The target is a DUF3572 family protein from Labrys.

Target sequence: MFRQTAGQAAQKQRAEEIATSALGFIAADEDRLNGFFTATGLSPDEIRSAAAKPGFLASVLQHVLSDEESAASFAAENGLSPEDLQRTAFQLGIRWD

Starting binder sequence: PAEEDLDPFERLVRRLERRFDRLSPDQYQALLFLIALDDPGGAEAFLEEQMRRHGRRKYRRLARKFRRLLRVIERWRRQ

All structures and changes in binding described here were predicted by a computational model, not measured.

## Trial 1: position 12

The mutation L12->I underperformed the starting design in silico, so the start remained the reference, the best design so far. In the binder's first helix, either side chain rested against target L57. Elsewhere, the salt bridges from binder D7 to target R48 and binder R19 to target E17 disappeared. Isoleucine branches closer to the backbone than leucine and may have shifted how the helix sat.

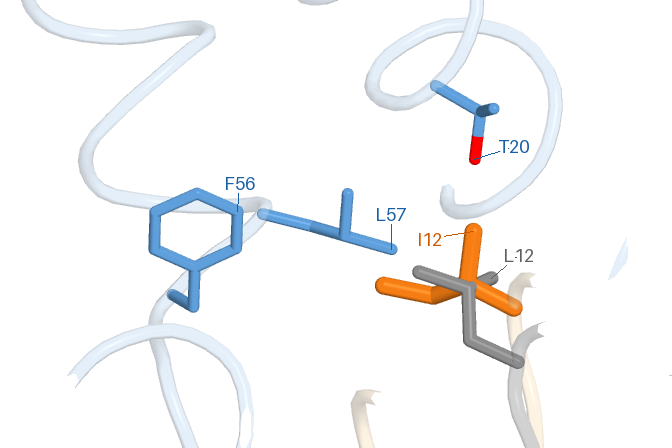
L12->I near target T20, F56 and L57, with the old side chain gray, the new one orange and target residues blue. Each close-up shows one of several predicted models, with close polar atoms joined by dashes; a bond that most other predictions lack is treated as absent in the text.

## Trial 2: position 33

F33->V underperformed by a wide margin in silico and was dropped. From the binder's second helix, phenylalanine had spanned a hydrophobic patch formed by target L23, A27, L33 and I47, whereas valine reached only A27. Binder D26 also lost its hold on target S21, F25 and N78. Although nonpolar, valine was probably too short to cover the patch.

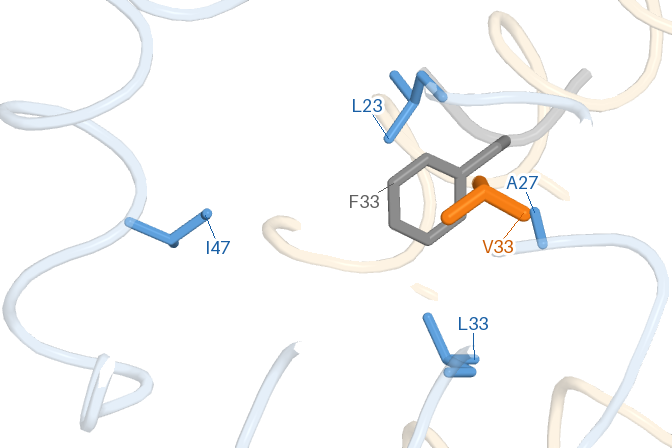
F33->V with target L23, A27, L33 and I47.

## Trial 3: position 37

With L37->F, the binder greatly underperformed in silico, and the reference stood. Leucine in the second helix had touched target I47; phenylalanine kept that contact and added target F37 and P44. The contacts alone did not explain the loss, though the rigid ring may have fitted the space poorly.

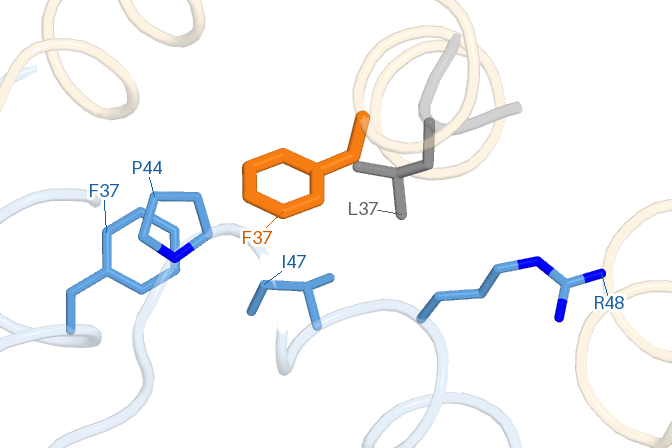
L37->F beside target F37, P44, I47 and R48.

## Trial 4: position 26

D26->T roughly matched the reference in silico and was not kept. Like aspartate, threonine in the second helix lay against target S21, G24 and F25. It removed a negative charge near target E77 but gave up a hydrogen bond to target N78, and binder Q27 lost its hydrogen bonds too. Reduced repulsion may have offset those losses.

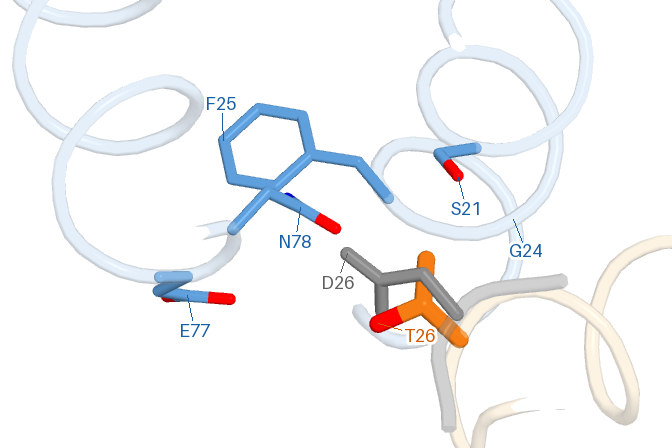
D26->T among target S21, G24, F25, E77 and N78.

## Trial 5: position 27

The Q27->K variant underperformed badly in silico and was set aside. Glutamine in the second helix had nestled against target T20 and S21, hydrogen bonding to S21 and the backbone of target E17. Lysine merely leaned on E17, without a salt bridge, while binder L16 and D26 also lost packing. Because the same hydrogen bonds vanished harmlessly in trial 4, the broader loss of fit was the likelier cause.

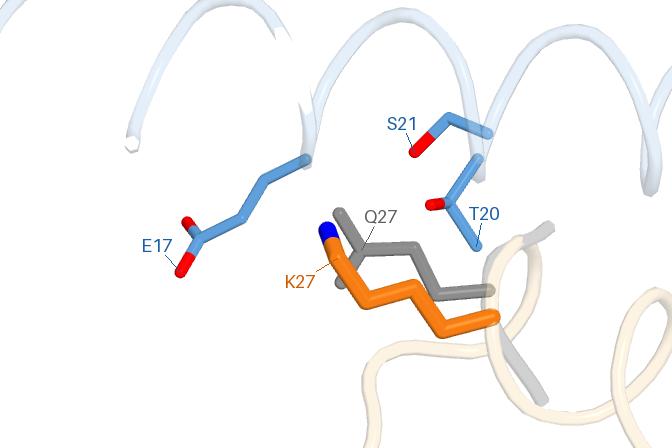
Q27->K with target E17, T20 and S21.

## Trial 6: position 34

In silico, L34->F strongly underperformed the reference, so leucine stayed. Both side chains met target L23 from the second helix, but the variant lost the salt bridge between binder D7 and target R48 and the contact between binder P8 and target A52. The bulkier ring may have nudged the start of the first helix away from the target.

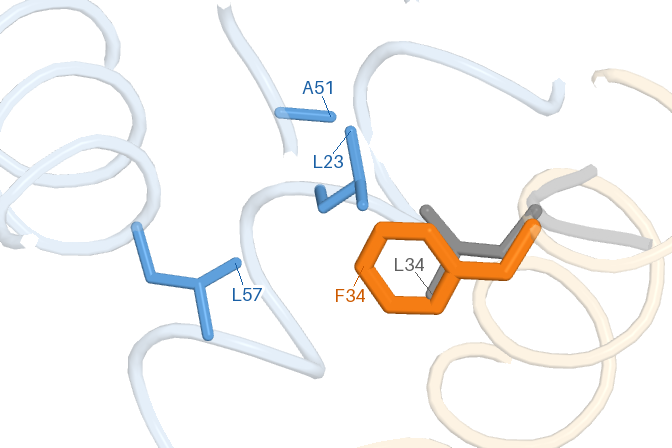
L34->F near target L23, A51 and L57.

## Trial 7: position 37

L37->K underperformed severely in silico and was discarded. Leucine had made a hydrophobic contact with target I47, but the variant could not be placed reliably on the target, leaving its contacts unknown. Burying a charge beside target I47, with the positive target R48 nearby, was plausibly unfavorable.

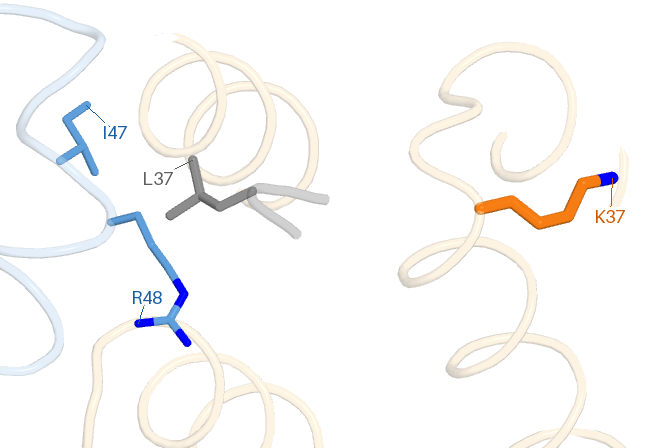
L37->K laid onto the reference pose, with target I47 and R48.

## Trial 8: position 9

F9->A outperformed the starting design in silico and became the reference. Phenylalanine in the first helix had lain across target R48, A51 and A52. Alanine touched only A51, and their backbones formed a hydrogen bond. Binder D7 and P8 gained contacts with target A52 and K53, respectively, and binder E10 formed a salt bridge with target R48. Removing the ring probably let this end of the helix settle closer, although each new contact had also appeared in an earlier, rejected variant.

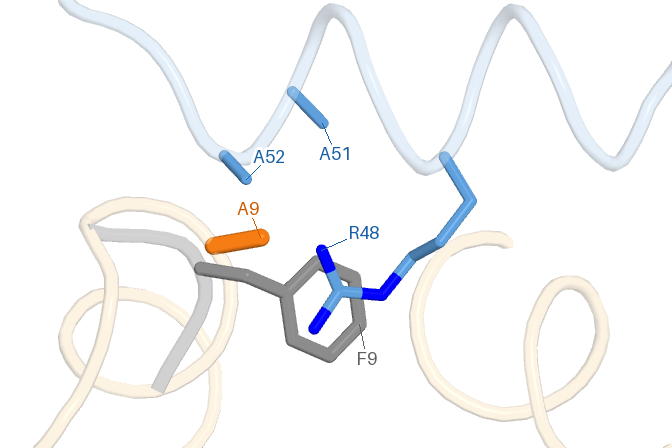
F9->A beside target R48, A51 and A52.

## Trial 9: position 69

Adding L69->M gave a design that outperformed the reference in silico and replaced it. In the fourth helix, leucine had touched target L33, whereas methionine reached target A27. Binder V72 gained a contact with target N34, and binder P8 lost its contact with target K53. The longer, more flexible side chain may have seated this helix better while keeping the site nonpolar.

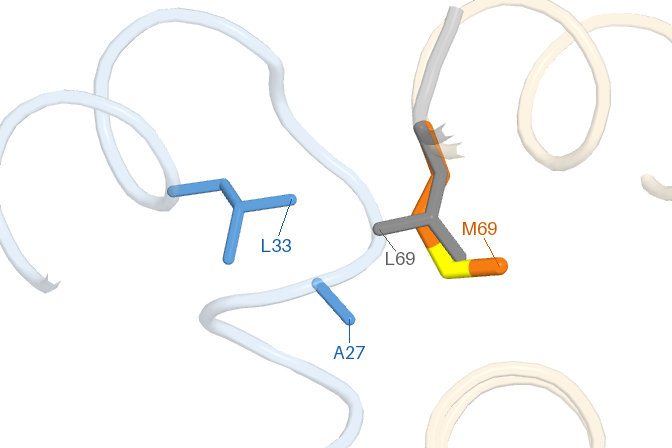
L69->M with target A27 and L33.

## Trial 10: position 2

A2->P performed on a par with the reference in silico and was not carried forward. Neither residue, in the loop at the binder's N terminus, made a lasting contact with the target. Proline restricts the backbone, but that apparently mattered little away from the interface.

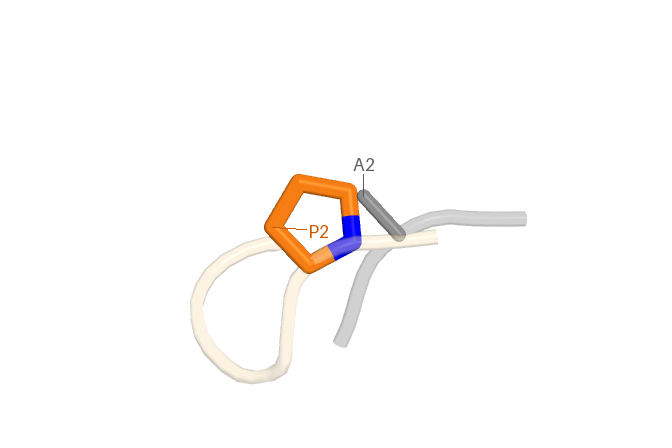
A2->P, with no target residue close enough to draw.

## Trial 11: position 37

Tried again on the reference carrying F9->A + L69->M, L37->F underperformed heavily in silico and was rejected. Here leucine lay against target P44 and R48. Phenylalanine kept P44 and traded R48 for target F37 and I47, while binder V72 parted from target N34. Together with trials 3 and 7, this suggested a site suited to a medium-sized aliphatic side chain.

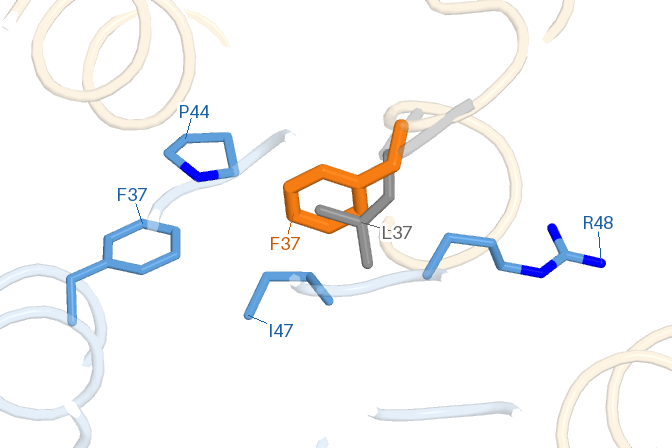
L37->F among target F37, P44, I47 and R48.

## Trial 12: position 30

The A30->I variant greatly underperformed in silico, so alanine was retained. Its methyl group had sat against target T20 and L23 from the second helix. Isoleucine also reached target G24, but binder D26 lost contact with target S21 and G24, and binder L12 with target L57. The larger, branched side chain probably wedged apart closely fitting surfaces.

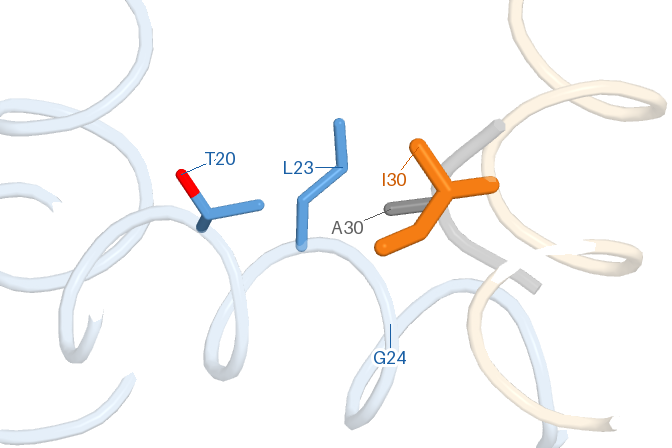
A30->I with target T20, L23 and G24.

## Trial 13: position 73

I73->Y underperformed by a large margin in silico and was abandoned. Isoleucine in the fourth helix had rested on target P44, whereas tyrosine only grazed target F37 and I47. Despite gains elsewhere, including a salt bridge from binder R19 to target E17, binder L37 lost target P44 and binder V72 lost target N34 and F37. The large ring and its hydroxyl may have disrupted the local packing.

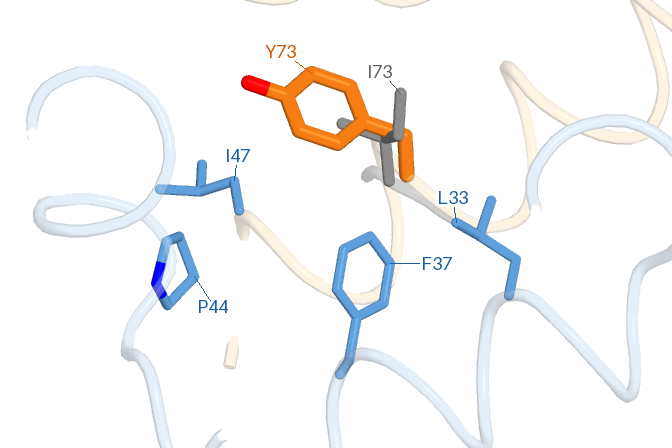
I73->Y near target L33, F37, P44 and I47.

## Trial 14: position 77

R77->K left performance essentially unchanged in silico, and arginine stayed. Lysine in the fourth helix preserved the contact with target P44 but not the salt bridge to target D45. That ion pair seemingly contributed little, as is common when water competes for the charges.

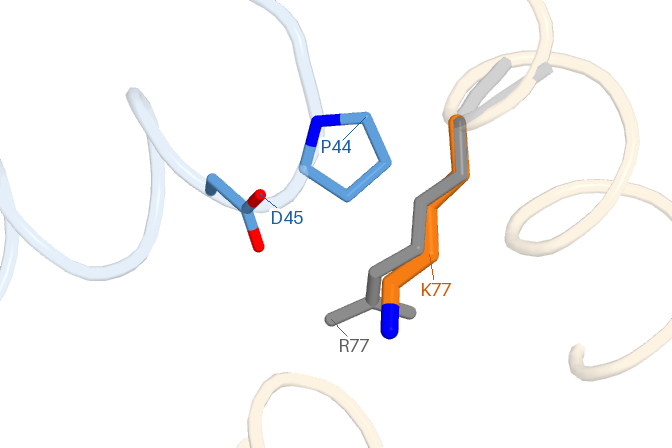
R77->K beside target P44 and D45.

## Trial 15: position 71

With R71->M, the binder ran about level with the reference in silico, and the mutation was not adopted. Arginine in the fourth helix had formed a salt bridge with target E30, which the uncharged methionine hardly reached. This charge pair also appeared dispensable.

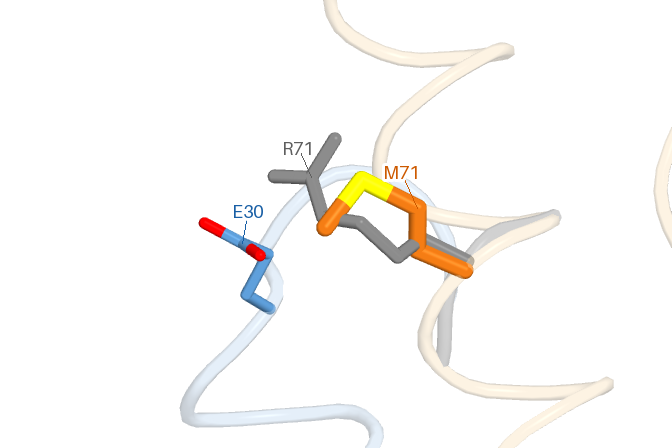
R71->M with target E30.

## Trial 16: position 68

R68->L made no appreciable difference in silico, so the reference was unchanged. Arginine in the fourth helix had lain against target E30, while the shorter leucine only brushed it. As in trial 15, the design apparently tolerated losing one positive side chain near this glutamate.

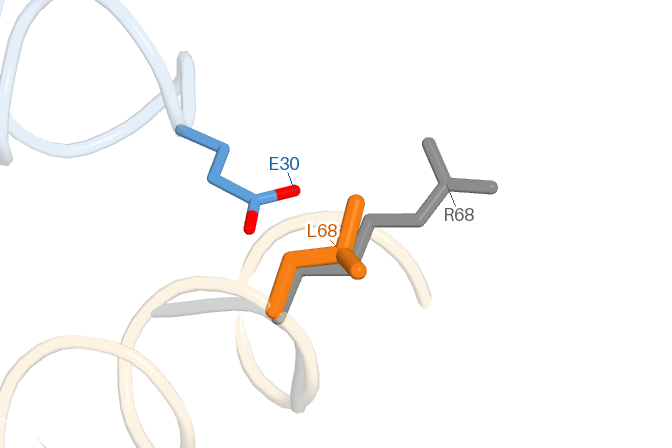
R68->L near target E30.

## Trial 17: position 28

Y28->Q outperformed the reference in silico and was kept. Neither side chain at this second-helix position touched the target consistently. In the variant, however, binder Q27 gained a hydrogen bond to target S21, and binder L37 gained a contact with target I47. The benefit was presumably indirect, perhaps a small adjustment in how the helix lay.

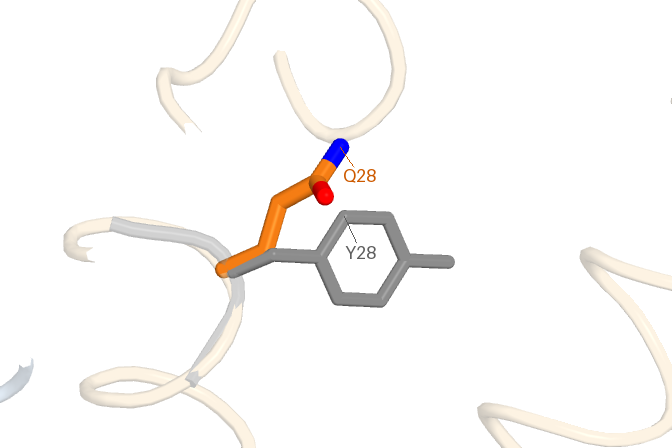
Y28->Q, with no target residue close enough to draw.

## The resulting design

The best design of the series carried F9->A + Y28->Q + L69->M and far outperformed the start in silico, with a confidently predicted interface.

Final binder sequence: PAEEDLDPAERLVRRLERRFDRLSPDQQQALLFLIALDDPGGAEAFLEEQMRRHGRRKYRRLARKFRRMLRVIERWRRQ

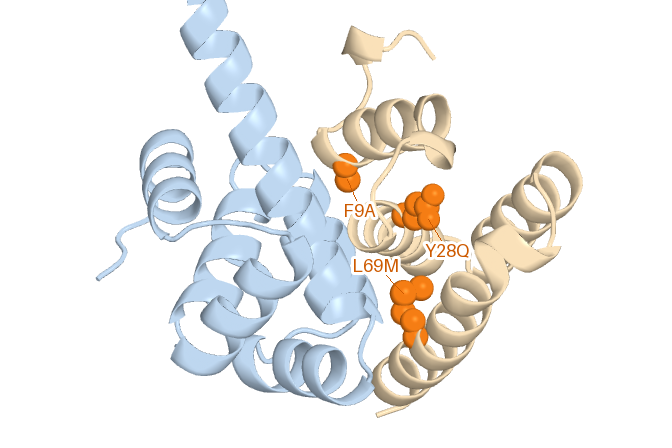
The whole final complex, with the target pale blue, the binder pale orange and the side chains from F9->A + Y28->Q + L69->M as orange spheres.

## What the predictions favored

The predictions favored an interface centered on the binder's second helix: a large aromatic F33 over target L23, A27, L33 and I47, a small A30 against target T20 and L23, leucines at binder positions 34 and 37, and a neutral, polar Q27 beside target S21. Around this core, they preferred a small residue at binder position 9, leucine at 12, glutamine over tyrosine at 28, flexible methionine at 69 and isoleucine at 73. The charges at binder positions 26, 68 and 71, and the salt bridge from 77, were individually expendable.

The binder changes to avoid, as modelled, were shrinking position 33, adding bulk at 30, 34, 37 or 73, and placing lysine at 27 or 37. Predicted binding appeared to depend more on how well each side chain fitted its space than on how much of the target it touched.